User: The target is human lysosomal thioesterase PPT2: SYKPVIVVHGLFDSSYSFRHLLEYINETHPGTVVTVLDLFDGRESLRPLWEQVQGFREAVVPIMAKAPQGVHLICYSQGGLVCRALLSVMDDHNVDSFISLSSPQMGQYGDTDYLKWLFPTSMRSNLYRICYSPWGQEFSICNYWHDPHHDDLYLNASSFLALINGERDHPNATVWRKNFLRVGHLVLIGGPDDGVITPWQSSFFGFYDANETVLEMEEQLVYLRDSFGLKTLLARGAIVRCPMAGISHTAWHSNRTLYETCIEPWLS

The starting antibody Fv, with heavy (HC) and light (LC) chains each numbered sequentially, is: VH: QVQLVQSGAEVKKPGSSVKVSCKASGGTFSDYAISWVRQAPGQGLEYLGYIIPIFGTANYNEKFKGRVTITADKSTSTAYMELSSLRSEDTAVYYCARTQYDILTGYSDHDYWGQGTMVTVSS VL: DVVMTQSPLSLPVTLGQPASISCRSSQSLVYRDGNTFLNWFQQRPGQSPRRLIYKVSNRDSGVPDRFSGSGSGTDFTLKISRVEAEDVGVYYCMQGTHSPYTFGQGTKLEIK

Here is the predicted structure of the unmutated complex.
Amino acid sequence: SYKPVIVVHGLFDSSYSFRHLLEYINETHPGTVVTVLDLFDGRESLRPLWEQVQGFREAVVPIMAKAPQGVHLICYSQGGLVCRALLSVMDDHNVDSFISLSSPQMGQYGDTDYLKWLFPTSMRSNLYRICYSPWGQEFSICNYWHDPHHDDLYLNASSFLALINGERDHPNATVWRKNFLRVGHLVLIGGPDDGVITPWQSSFFGFYDANETVLEMEEQLVYLRDSFGLKTLLARGAIVRCPMAGISHTAWHSNRTLYETCIEPWLS
Amino acid sequence: QVQLVQSGAEVKKPGSSVKVSCKASGGTFSDYAISWVRQAPGQGLEYLGYIIPIFGTANYNEKFKGRVTITADKSTSTAYMELSSLRSEDTAVYYCARTQYDILTGYSDHDYWGQGTMVTVSS
Amino acid sequence: DVVMTQSPLSLPVTLGQPASISCRSSQSLVYRDGNTFLNWFQQRPGQSPRRLIYKVSNRDSGVPDRFSGSGSGTDFTLKISRVEAEDVGVYYCMQGTHSPYTFGQGTKLEIK
């Protein structure tokens, strides 16, 4: 039988968004128990990410306990950051495949089509002023906002991303790295036509330098220093990169070709 | 410069609701926090919550959980505070304020407060 | 909630003399970025509050240099080096580090 699958949604999202993904899993892996966590839905997804991590931790414990053989995580968009932090703080997780579905793993710096409802045109150059304050850090978007032109402020003010990336010293960093390294596979999914994740290479742990030139994962200090285990996982053959063009941000969980190519092989 | 103008005084009965407006002019509205603070007659200041209009959601003082709603309308540069299930102890002057600063730019802007809105709750 | 305790609650002062107001928090006000969001406000009779000091010791624009703030962690002080008649009012400390943000009880400054 197949390992259970836990699905974690993104910003302004709900469990209904994953109905097609559930259909694909049922067709290719019949009998798989799939749980789409119904926490922090809609506007609740703006709650601080550490609060979300704690809530999702409480929800996944009983599921993992019932499945000693292991589970898989499929984590979409903002949910991929929640899941990565979850894997760092849980010393007893039994996750085999962590599938990161177009998640801003190295942060977000961009005007986006759906974020334009929230952020008027030209806001990305100014958003650092509120995000790198205690008031802004009470909102999830600011927990992973990464302004490459104010990197010193990001490093000092980020309450979440700079910590889980090991970009700022933290007493738990060694333990978090140990816990994250217990994952069997890290499956990175994303693509250039996403339209929301900016740069789209953030889904693959790439990000802008100060000139807005994208540096790939292997050029990032967090990789080179192996701050949270990326270099170790790559050397172990545990990182799978699955880029796919032509998929918009809201379509990752409803594209059959993407599922068959990038997700299905990892749902053992 | 930034100016915050609040709606007028209100007299309300216990159990009803009140909605106070705070219109901002001058400066940028959507990316600064708007706070709500009240002061009962002869008493000190009490924080209700704040909103950052660009996010469209608010952070509340738990004391008022379930009774206070803070919202913003970016198109009119107006913030709102609604307090429901009114009690006599809710009689107070309600202020909106921009009391936060941009820690990154270091500019020496000062805080801006509305003129206050007296809400009286009596039977 | 973080409790902010001011001392004294009433402060009669002779014109031209110094005044000092203490504020103590029930927990550290050092935010995770290293900043301490402890503010001081003045409320003159019949007026809205006005910020005097932000982040412990930084004077707001237009605040006279006779006002100074100091302190760290849980213990903070507002000092007025020479009290003037226009300084009459109530002074509040306020913490902006922990949600919900909270004020001290207030200290009423009067000229005796």
């Amino acid at each position: 039988s197949y390992k259970p699958v836990i699905v974690v949604h993104g910003l302004f999202d709900s469990s209904y968004s994953f109905r097609h993904l559930l259909e694909y899993i049922n067709e290719t892996h019949p009998g798989t128990v799939v749980t789409v966590l119904d926490l922090f839905d809609g506007r609740e997804s703006l709650r601080p990410l550490w609060e979300q991590v704690q809530g999702f931790r409480e929800a996944v414990v009983p599921i993992m306990a019932k499945a000693p053989q292991g589970v898989h995580l499929i984590c979409y968009s903002q949910g991929g950051l929640v899941c990565r932090a979850l894997l760092s703080v849980m010393d007893d997780h039994n996750v085999d495949s962590f599938i990161s579905l177009s998640s801003p793993q190295m942060g977000q710096y961009g005007d986006t089509d759906y974020l334009k409802w929230l952020f008027p045109t030209s806001m990305r150059s100014n958003l650092y002023r509120i995000c790198y304050s205690p008031w802004g850090q009470e909102f999830s978007i600011c927990n992973y906002w990464h302004d490459p032109h104010h990197d010193d402020l990001y490093l000092n003010a980020s309450s979440f991303l700079a910590l889980i990336n090991g970009e700022r010293d933290h007493p738990n960093a060694t333990v978090w790295r140990k816990n994250f390294l217990r994952v069997g596979h890290l499956v990175l999914i994303g693509g250039p036509d996403d339209g929301v994740i900016t740069p789209w290479q953030s889904s693959f742990f790439g990000f802008y330098d100060a000139n807005e030139t994208v540096l790939e994962m292997e050029e990032q200090l967090v990789y080179l220093r192996d701050s949270f285990g990326l270099k170790t996982l790559l050397a172990r053959g545990a990182i799978v990169r699955c880029p796919m063009a032509g998929i918009s941000h809201t379509a990752w969980h409803s594209n059959r070709t993407l599922y068959e190519t990038c997700i299905e092989p990892w749902l053992s | 410069q930034v100016q915050l103008v609040q709606s007028g005084a209100e007299v309300k009965k216990p159990g009803s609701s009140v909605k106070v407006s705070c219109k901002a002019s001058g400066g940028t509205f959507s990316d600064y926090a708007i706070s709500w603070v009240r002061q009962a007659p002869g008493q000190g200041l009490e924080y209700l919550g704040y909103i950052i209009p660009i996010f469209g959601t608010a952070n509340y003082n738990e004391k008022f959980k379930g009774r206070v709603t803070i919202t913003a309308d970016k198109s009119t540069s107006t913030a709102y505070m609604e307090l429901s299930s009114l009690r006599s102890e809710d009689t107070a002057v309600y202020y909106c304020a921009r009391t936060q600063y941009d820690i990154l730019t270091g500019y020496s802007d000062h805080d801006y407060w509305g003129q206050g809105t007296m809400v009286t709750v009596s039977s | 909630d973080v409790v902010m305790t001011q001392s004294p609650l009433s402060l009669p002062v002779t014109l031209g003399q110094p005044a000092s107001i203490s504020c103590r928090s029930s927990q550290s006000l050092v935010y995770r970025d290293g900043n301490t969001f402890l503010n001081w406000f003045q409320q003159r009779p019949g007026q809205s509050p006005r910020r005097l000091i932000y982040k412990v010791s930084n004077r707001d624009s237009g605040v006279p240099d006779r006002f100074s703030g100091s302190g760290s962690g849980t213990d903070f002080t507002l000092k007025i080096s020479r009290v003037e008649a226009e300084d009459v009012g109530v002074y509040y400390c306020m913490q902006g580090t922990h949600s919900p943000y909270t004020f001290g009880q207030g200290t009423k400054l009067e000229i005796k």

Reply: All structures and binding outcomes here are computed predictions, not measurements.

User: Where does the HC p.Tyr101Phe mutant stand relative to the starting design?

Reply: Behind it in predicted binding. HC Tyr101, in CDR-H3, only grazes target Trp135. With phenylalanine, no reliable pose emerges, so contacts cannot explain the cost of losing the hydroxyl. The start remains the working design.

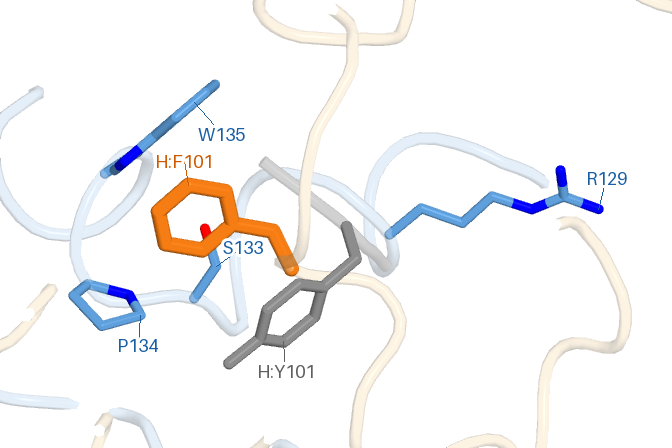
HC p.Tyr101Phe, old side chain gray and new orange, with target Arg129, Ser133, Pro134 and Trp135 in blue. In every panel, a dashed line is a polar contact in that particular model; the description keeps to bonds found in a majority of the models.

User: What does HC p.Asp109Gly do to the strength of the complex?

Reply: Nothing notable is predicted. Neither residue at this CDR-H3 position holds a lasting contact with PPT2. HC Gln100 gains packing against target Arg129 and Ile130 without evident benefit, and the aspartate stays.

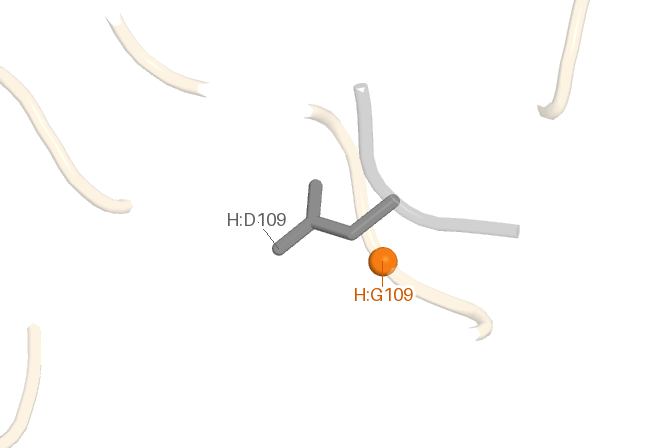
HC p.Asp109Gly, with no target residue near enough to draw.

User: True or false: HC p.Ser108Tyr is predicted to bind less tightly than the working design.

Reply: True, predicted binding is weaker. The CDR-H3 serine has no stable contact with PPT2, and the mutant's pose is too uncertain to suggest a reason. The working design is unchanged.

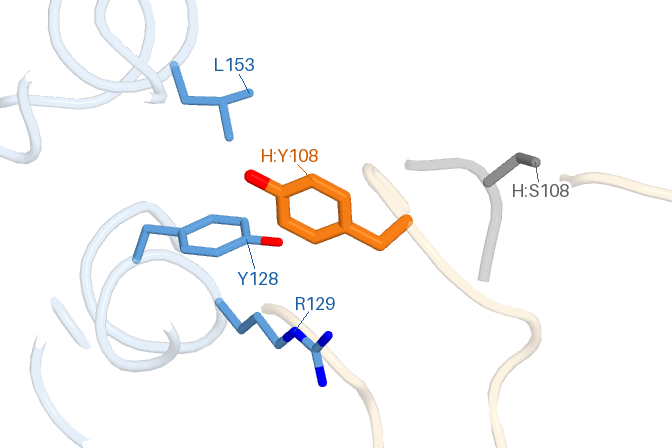
HC p.Ser108Tyr near target Tyr128, Arg129 and Leu153, with the old binder laid onto the new pose.

User: Where does HC p.Ser108Tyr stand when paired with LC p.Tyr101Arg?

Reply: Far ahead in predicted binding, and both swaps enter the working design. In CDR-L3, LC Tyr101 packs against target Trp135 and hydrogen-bonds to it. Arginine keeps the packing but bonds to the backbone of target Pro134, while HC position 108 stays disengaged. Since the HC swap alone does harm, the arginine probably drives the gain, perhaps because its long stem can lie against a ring while its tip reaches a backbone carbonyl.

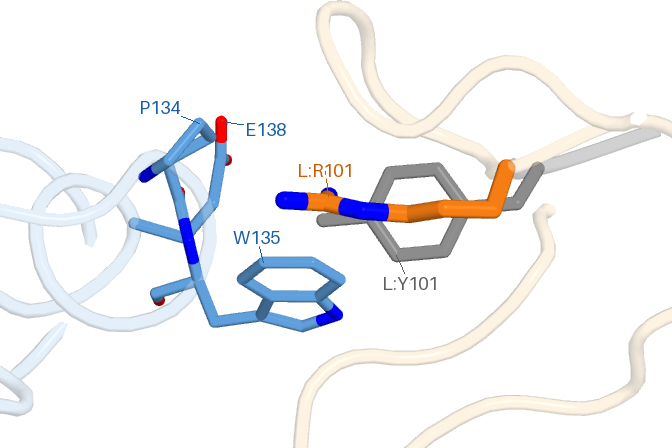
LC p.Tyr101Arg with target Pro134, Trp135 and Glu138.

User: What does HC p.Tyr112Val do to the complex?

Reply: It weakens the modelled complex and is dropped. Neither side chain, at the end of CDR-H3, engages PPT2 consistently. Elsewhere, some contacts form, while HC Ile103 loses target Leu153 and LC Asp33 loses target Ala157. The effect may be indirect, through the loop's shape.

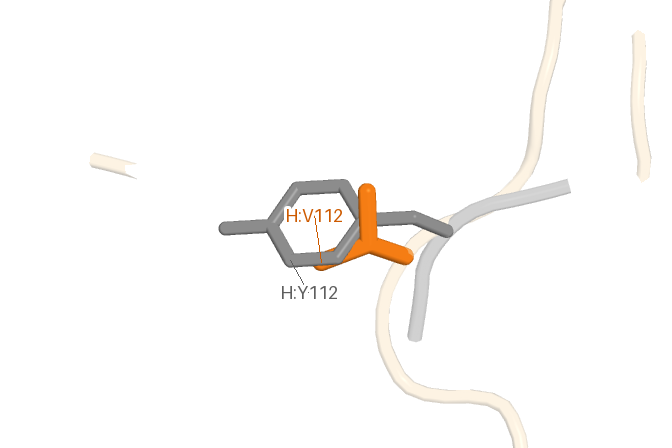
HC p.Tyr112Val, with no target residue within drawing range.

User: True or false: HC p.Tyr101Phe with LC p.Ser99Trp loosens predicted binding.

Reply: True, and the predicted loss is large, so the pair is set aside. HC Phe101 turns glancing contacts with target Arg129, Ser133 and Trp135 into packing and adds Ile130. In CDR-L3, LC Trp99 presses against target Glu138, which serine only brushes. However, contacts with target Ile141 and Ala157 are lost elsewhere. A bulky ring may sit poorly beside that glutamate, but this mutant does not separate the swaps.

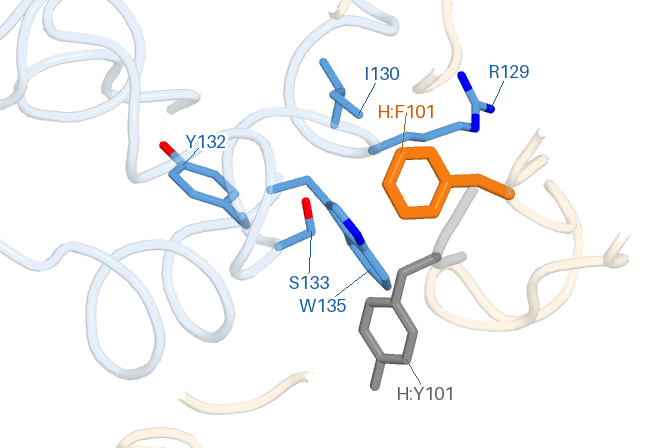
HC p.Tyr101Phe with target Arg129, Ile130, Tyr132, Ser133 and Trp135.

User: Where does LC p.Phe37Tyr stand against the working design?

Reply: Behind it in the predictions, so phenylalanine stays. Either CDR-L1 ring rests on target Pro134, and the added hydroxyl finds no bonding partner on PPT2. HC Asp31 gains a salt bridge to target Arg129, but LC Asp33 leaves target Asn156 and Ala157. A plain nonpolar ring may suit this spot better.

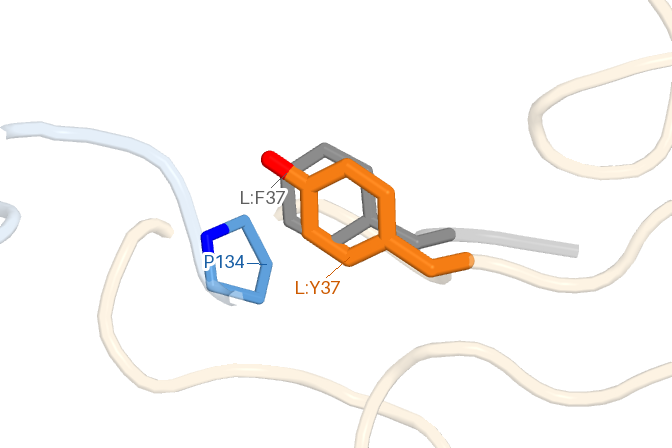
LC p.Phe37Tyr beside target Pro134.

User: What do HC p.Thr57Ala, HC p.Tyr101Phe, LC p.Tyr31Trp and LC p.Asn58Asp together do to the complex?

Reply: They are predicted to strengthen it, and all join the working design. In CDR-L1, LC Tyr31 lies only on target Pro134, whereas the broader tryptophan also covers Tyr132, Ser133, Gln137 and Ala157. Its neighbour LC Arg32 gains a hydrogen bond to the backbone of that alanine. HC Phe101 settles against target Ile130, Ser133 and Trp135, where tyrosine makes little contact. HC Ala57, in CDR-H2, keeps threonine's packing with target Leu46 and Phe139, and LC position 58, in CDR-L2, stays out of contact. Wider aromatic coverage is a plausible cause, though no single swap can take the credit.

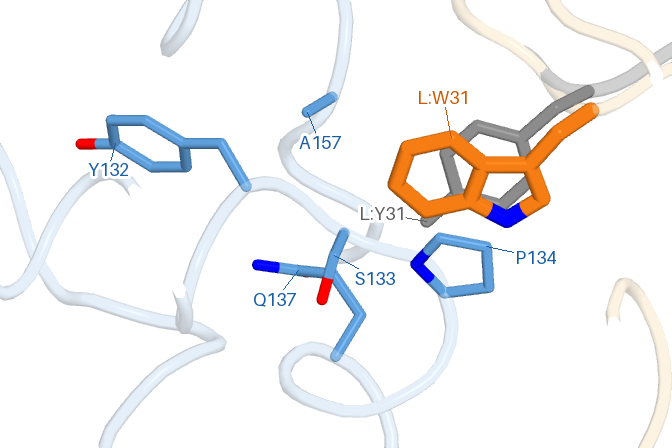
LC p.Tyr31Trp with target Tyr132, Ser133, Pro134, Gln137 and Ala157.

User: True or false: HC p.Phe101Val is expected to bind less tightly than this working design.

Reply: False; predicted binding is roughly equal, and phenylalanine is retained. Valine gives up target Ser133 but still meets Ile130 and Trp135, and HC Ile103 gains a backbone-to-backbone hydrogen bond with target Arg129. A smaller hydrophobic side chain seems sufficient here.

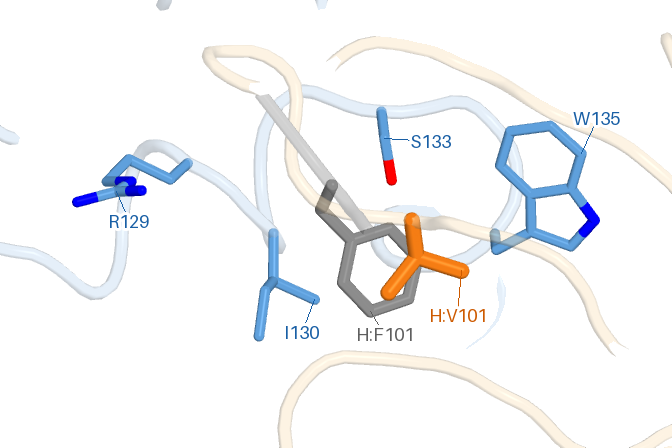
HC p.Phe101Val with target Arg129, Ile130, Ser133 and Trp135.

User: Where does the mutant with HC p.Thr105Tyr and HC p.Tyr107Ser stand?

Reply: Level with the working design in predicted binding, so it is not adopted. In CDR-H3, HC Thr105 only skims target Arg129, while tyrosine lies against Tyr128 and Arg129 and hydrogen-bonds to Tyr128. HC position 107 has no regular partner either way. The added contacts bring no clear advantage.

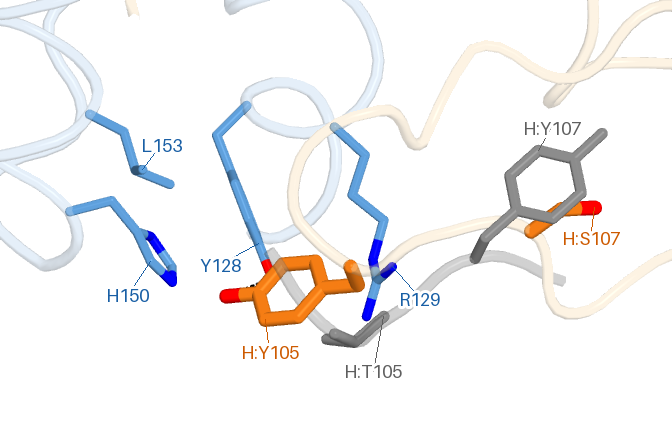
HC p.Thr105Tyr and HC p.Tyr107Ser with target Tyr128, Arg129, His150 and Leu153.

User: What does HC p.Thr105Tyr alone do to the complex?

Reply: Nothing notable to its computed strength, so threonine stays. The light touch on target Arg129 gives way to no persistent contact at all, suggesting that the tyrosine's reach to target Tyr128 depends on the rest of the loop.

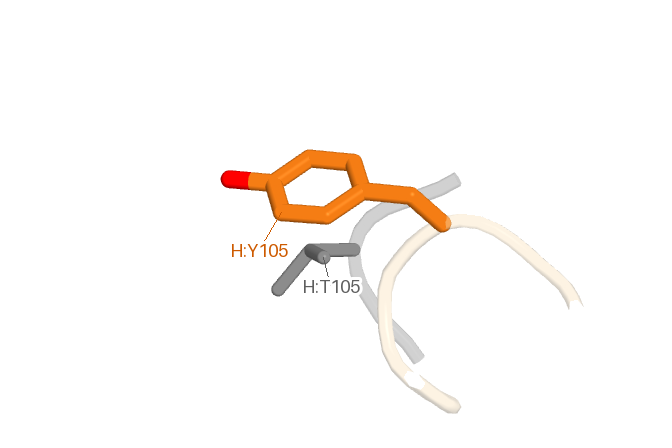
HC p.Thr105Tyr, with the old binder laid onto the new pose and no target residue close enough to draw.

User: True or false: HC p.His110Met lowers predicted affinity.

Reply: True, it is predicted to bind less tightly, and the working design stands. Neither residue at this CDR-H3 position holds on to PPT2. Elsewhere, despite some gains, HC Phe101 loses target Trp135, LC Trp31 loses target Gln137, and LC Arg101 loses a salt bridge that it makes with target Glu138 in the working design. These indirect losses may explain the drop.

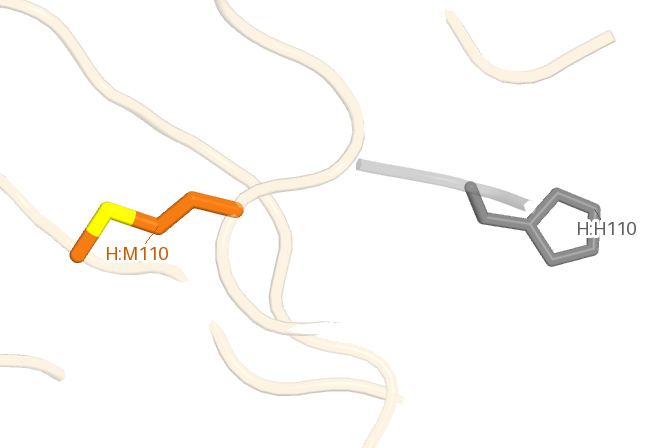
HC p.His110Met, with the old binder laid onto the new pose and no target residue in drawing range.

User: Where does the combination of HC p.Thr99Val, HC p.Tyr107Ser and HC p.His110Met stand?

Reply: Ahead in predicted binding, and it becomes the working design. All three lie in CDR-H3. HC Val99 packs against target Trp135 as threonine does, but with a methyl replacing the hydroxyl. HC Met110 now brushes the same ring, and HC position 107 remains free. HC Tyr47 also reaches target Trp135, and HC Tyr108 meets target Ser133 and Pro134. A more nonpolar pocket around the tryptophan may be the benefit. Valine is the only swap not seen earlier, but it may need the others.

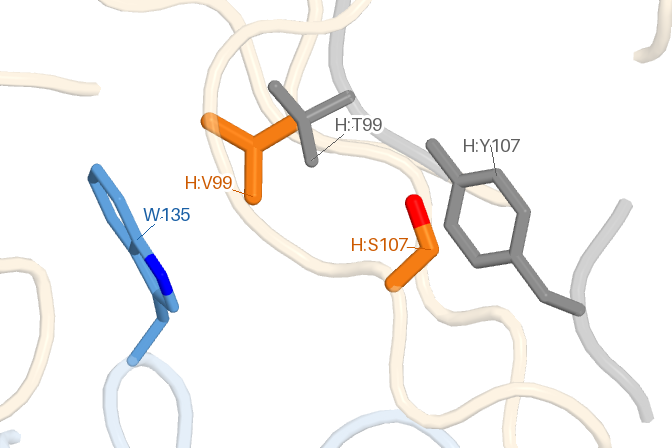
HC p.Thr99Val and HC p.Tyr107Ser with target Trp135.

User: What do LC p.Trp31Ser and LC p.Ser99Thr do to the complex?

Reply: They greatly weaken it in the prediction, and neither is kept. LC Ser31 loses the tryptophan's whole footprint on target Tyr132, Ser133, Pro134, Gln137 and Ala157, and LC Arg32 loses its bond to that alanine's backbone. LC Thr99 packs against and hydrogen-bonds to target Glu138, which serine hardly reaches. Losing the large ring is the likelier cause, although neither swap is tested alone.

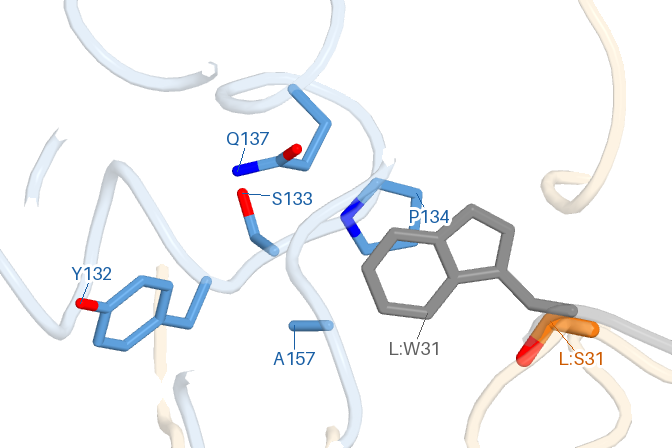
LC p.Trp31Ser with target Tyr132, Ser133, Pro134, Gln137 and Ala157.

User: Which design is best overall?

Reply: The one carrying HC p.Thr57Ala, p.Thr99Val, p.Tyr101Phe, p.Tyr107Ser, p.Ser108Tyr and p.His110Met, with LC p.Tyr31Trp, p.Asn58Asp and p.Tyr101Arg. Its predicted binding is far better than the start's, and its interface is modelled with confidence.

Its sequence is: VH: QVQLVQSGAEVKKPGSSVKVSCKASGGTFSDYAISWVRQAPGQGLEYLGYIIPIFGAANYNEKFKGRVTITADKSTSTAYMELSSLRSEDTAVYYCARVQFDILTGSYDMDYWGQGTMVTVSS VL: DVVMTQSPLSLPVTLGQPASISCRSSQSLVWRDGNTFLNWFQQRPGQSPRRLIYKVSDRDSGVPDRFSGSGSGTDFTLKISRVEAEDVGVYYCMQGTHSPRTFGQGTKLEIK

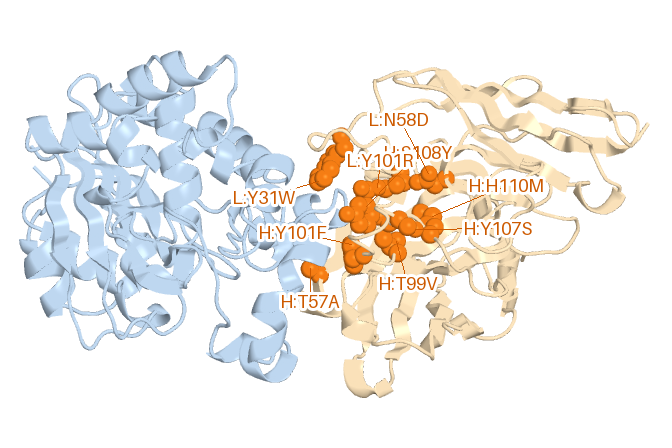
The whole final complex, with the target pale blue, the binder pale orange and side chains that differ from the start as orange spheres.

User: What does this target want from a binder?

Reply: The predictions favor a largely nonpolar enclosure for target Trp135, built from HC Tyr47, Tyr50, Val99 and Phe101, with valine serving about equally at HC position 101. They favor arginine at LC position 101, where it can both lie against that tryptophan and pair with target Glu138. Around target Pro134 they favor aromatic rings, with broad LC Trp31 and plain LC Phe37. In CDR-H2, hydrophobic HC Ile52, Phe55 and Ala57 cover target Phe139, though the first two are never varied.

The swaps to avoid are tyrosine at LC position 37, valine at HC position 112 and, on the evidence of paired swaps only, a small residue at LC position 31 or a larger one at LC position 99. Extra contacts alone do not ensure stronger predicted binding, and CDR-H3 swaps are best judged in context: HC Phe101, Tyr108 and Met110 each lose ground when introduced alone, yet all belong to the design the predictions favor most.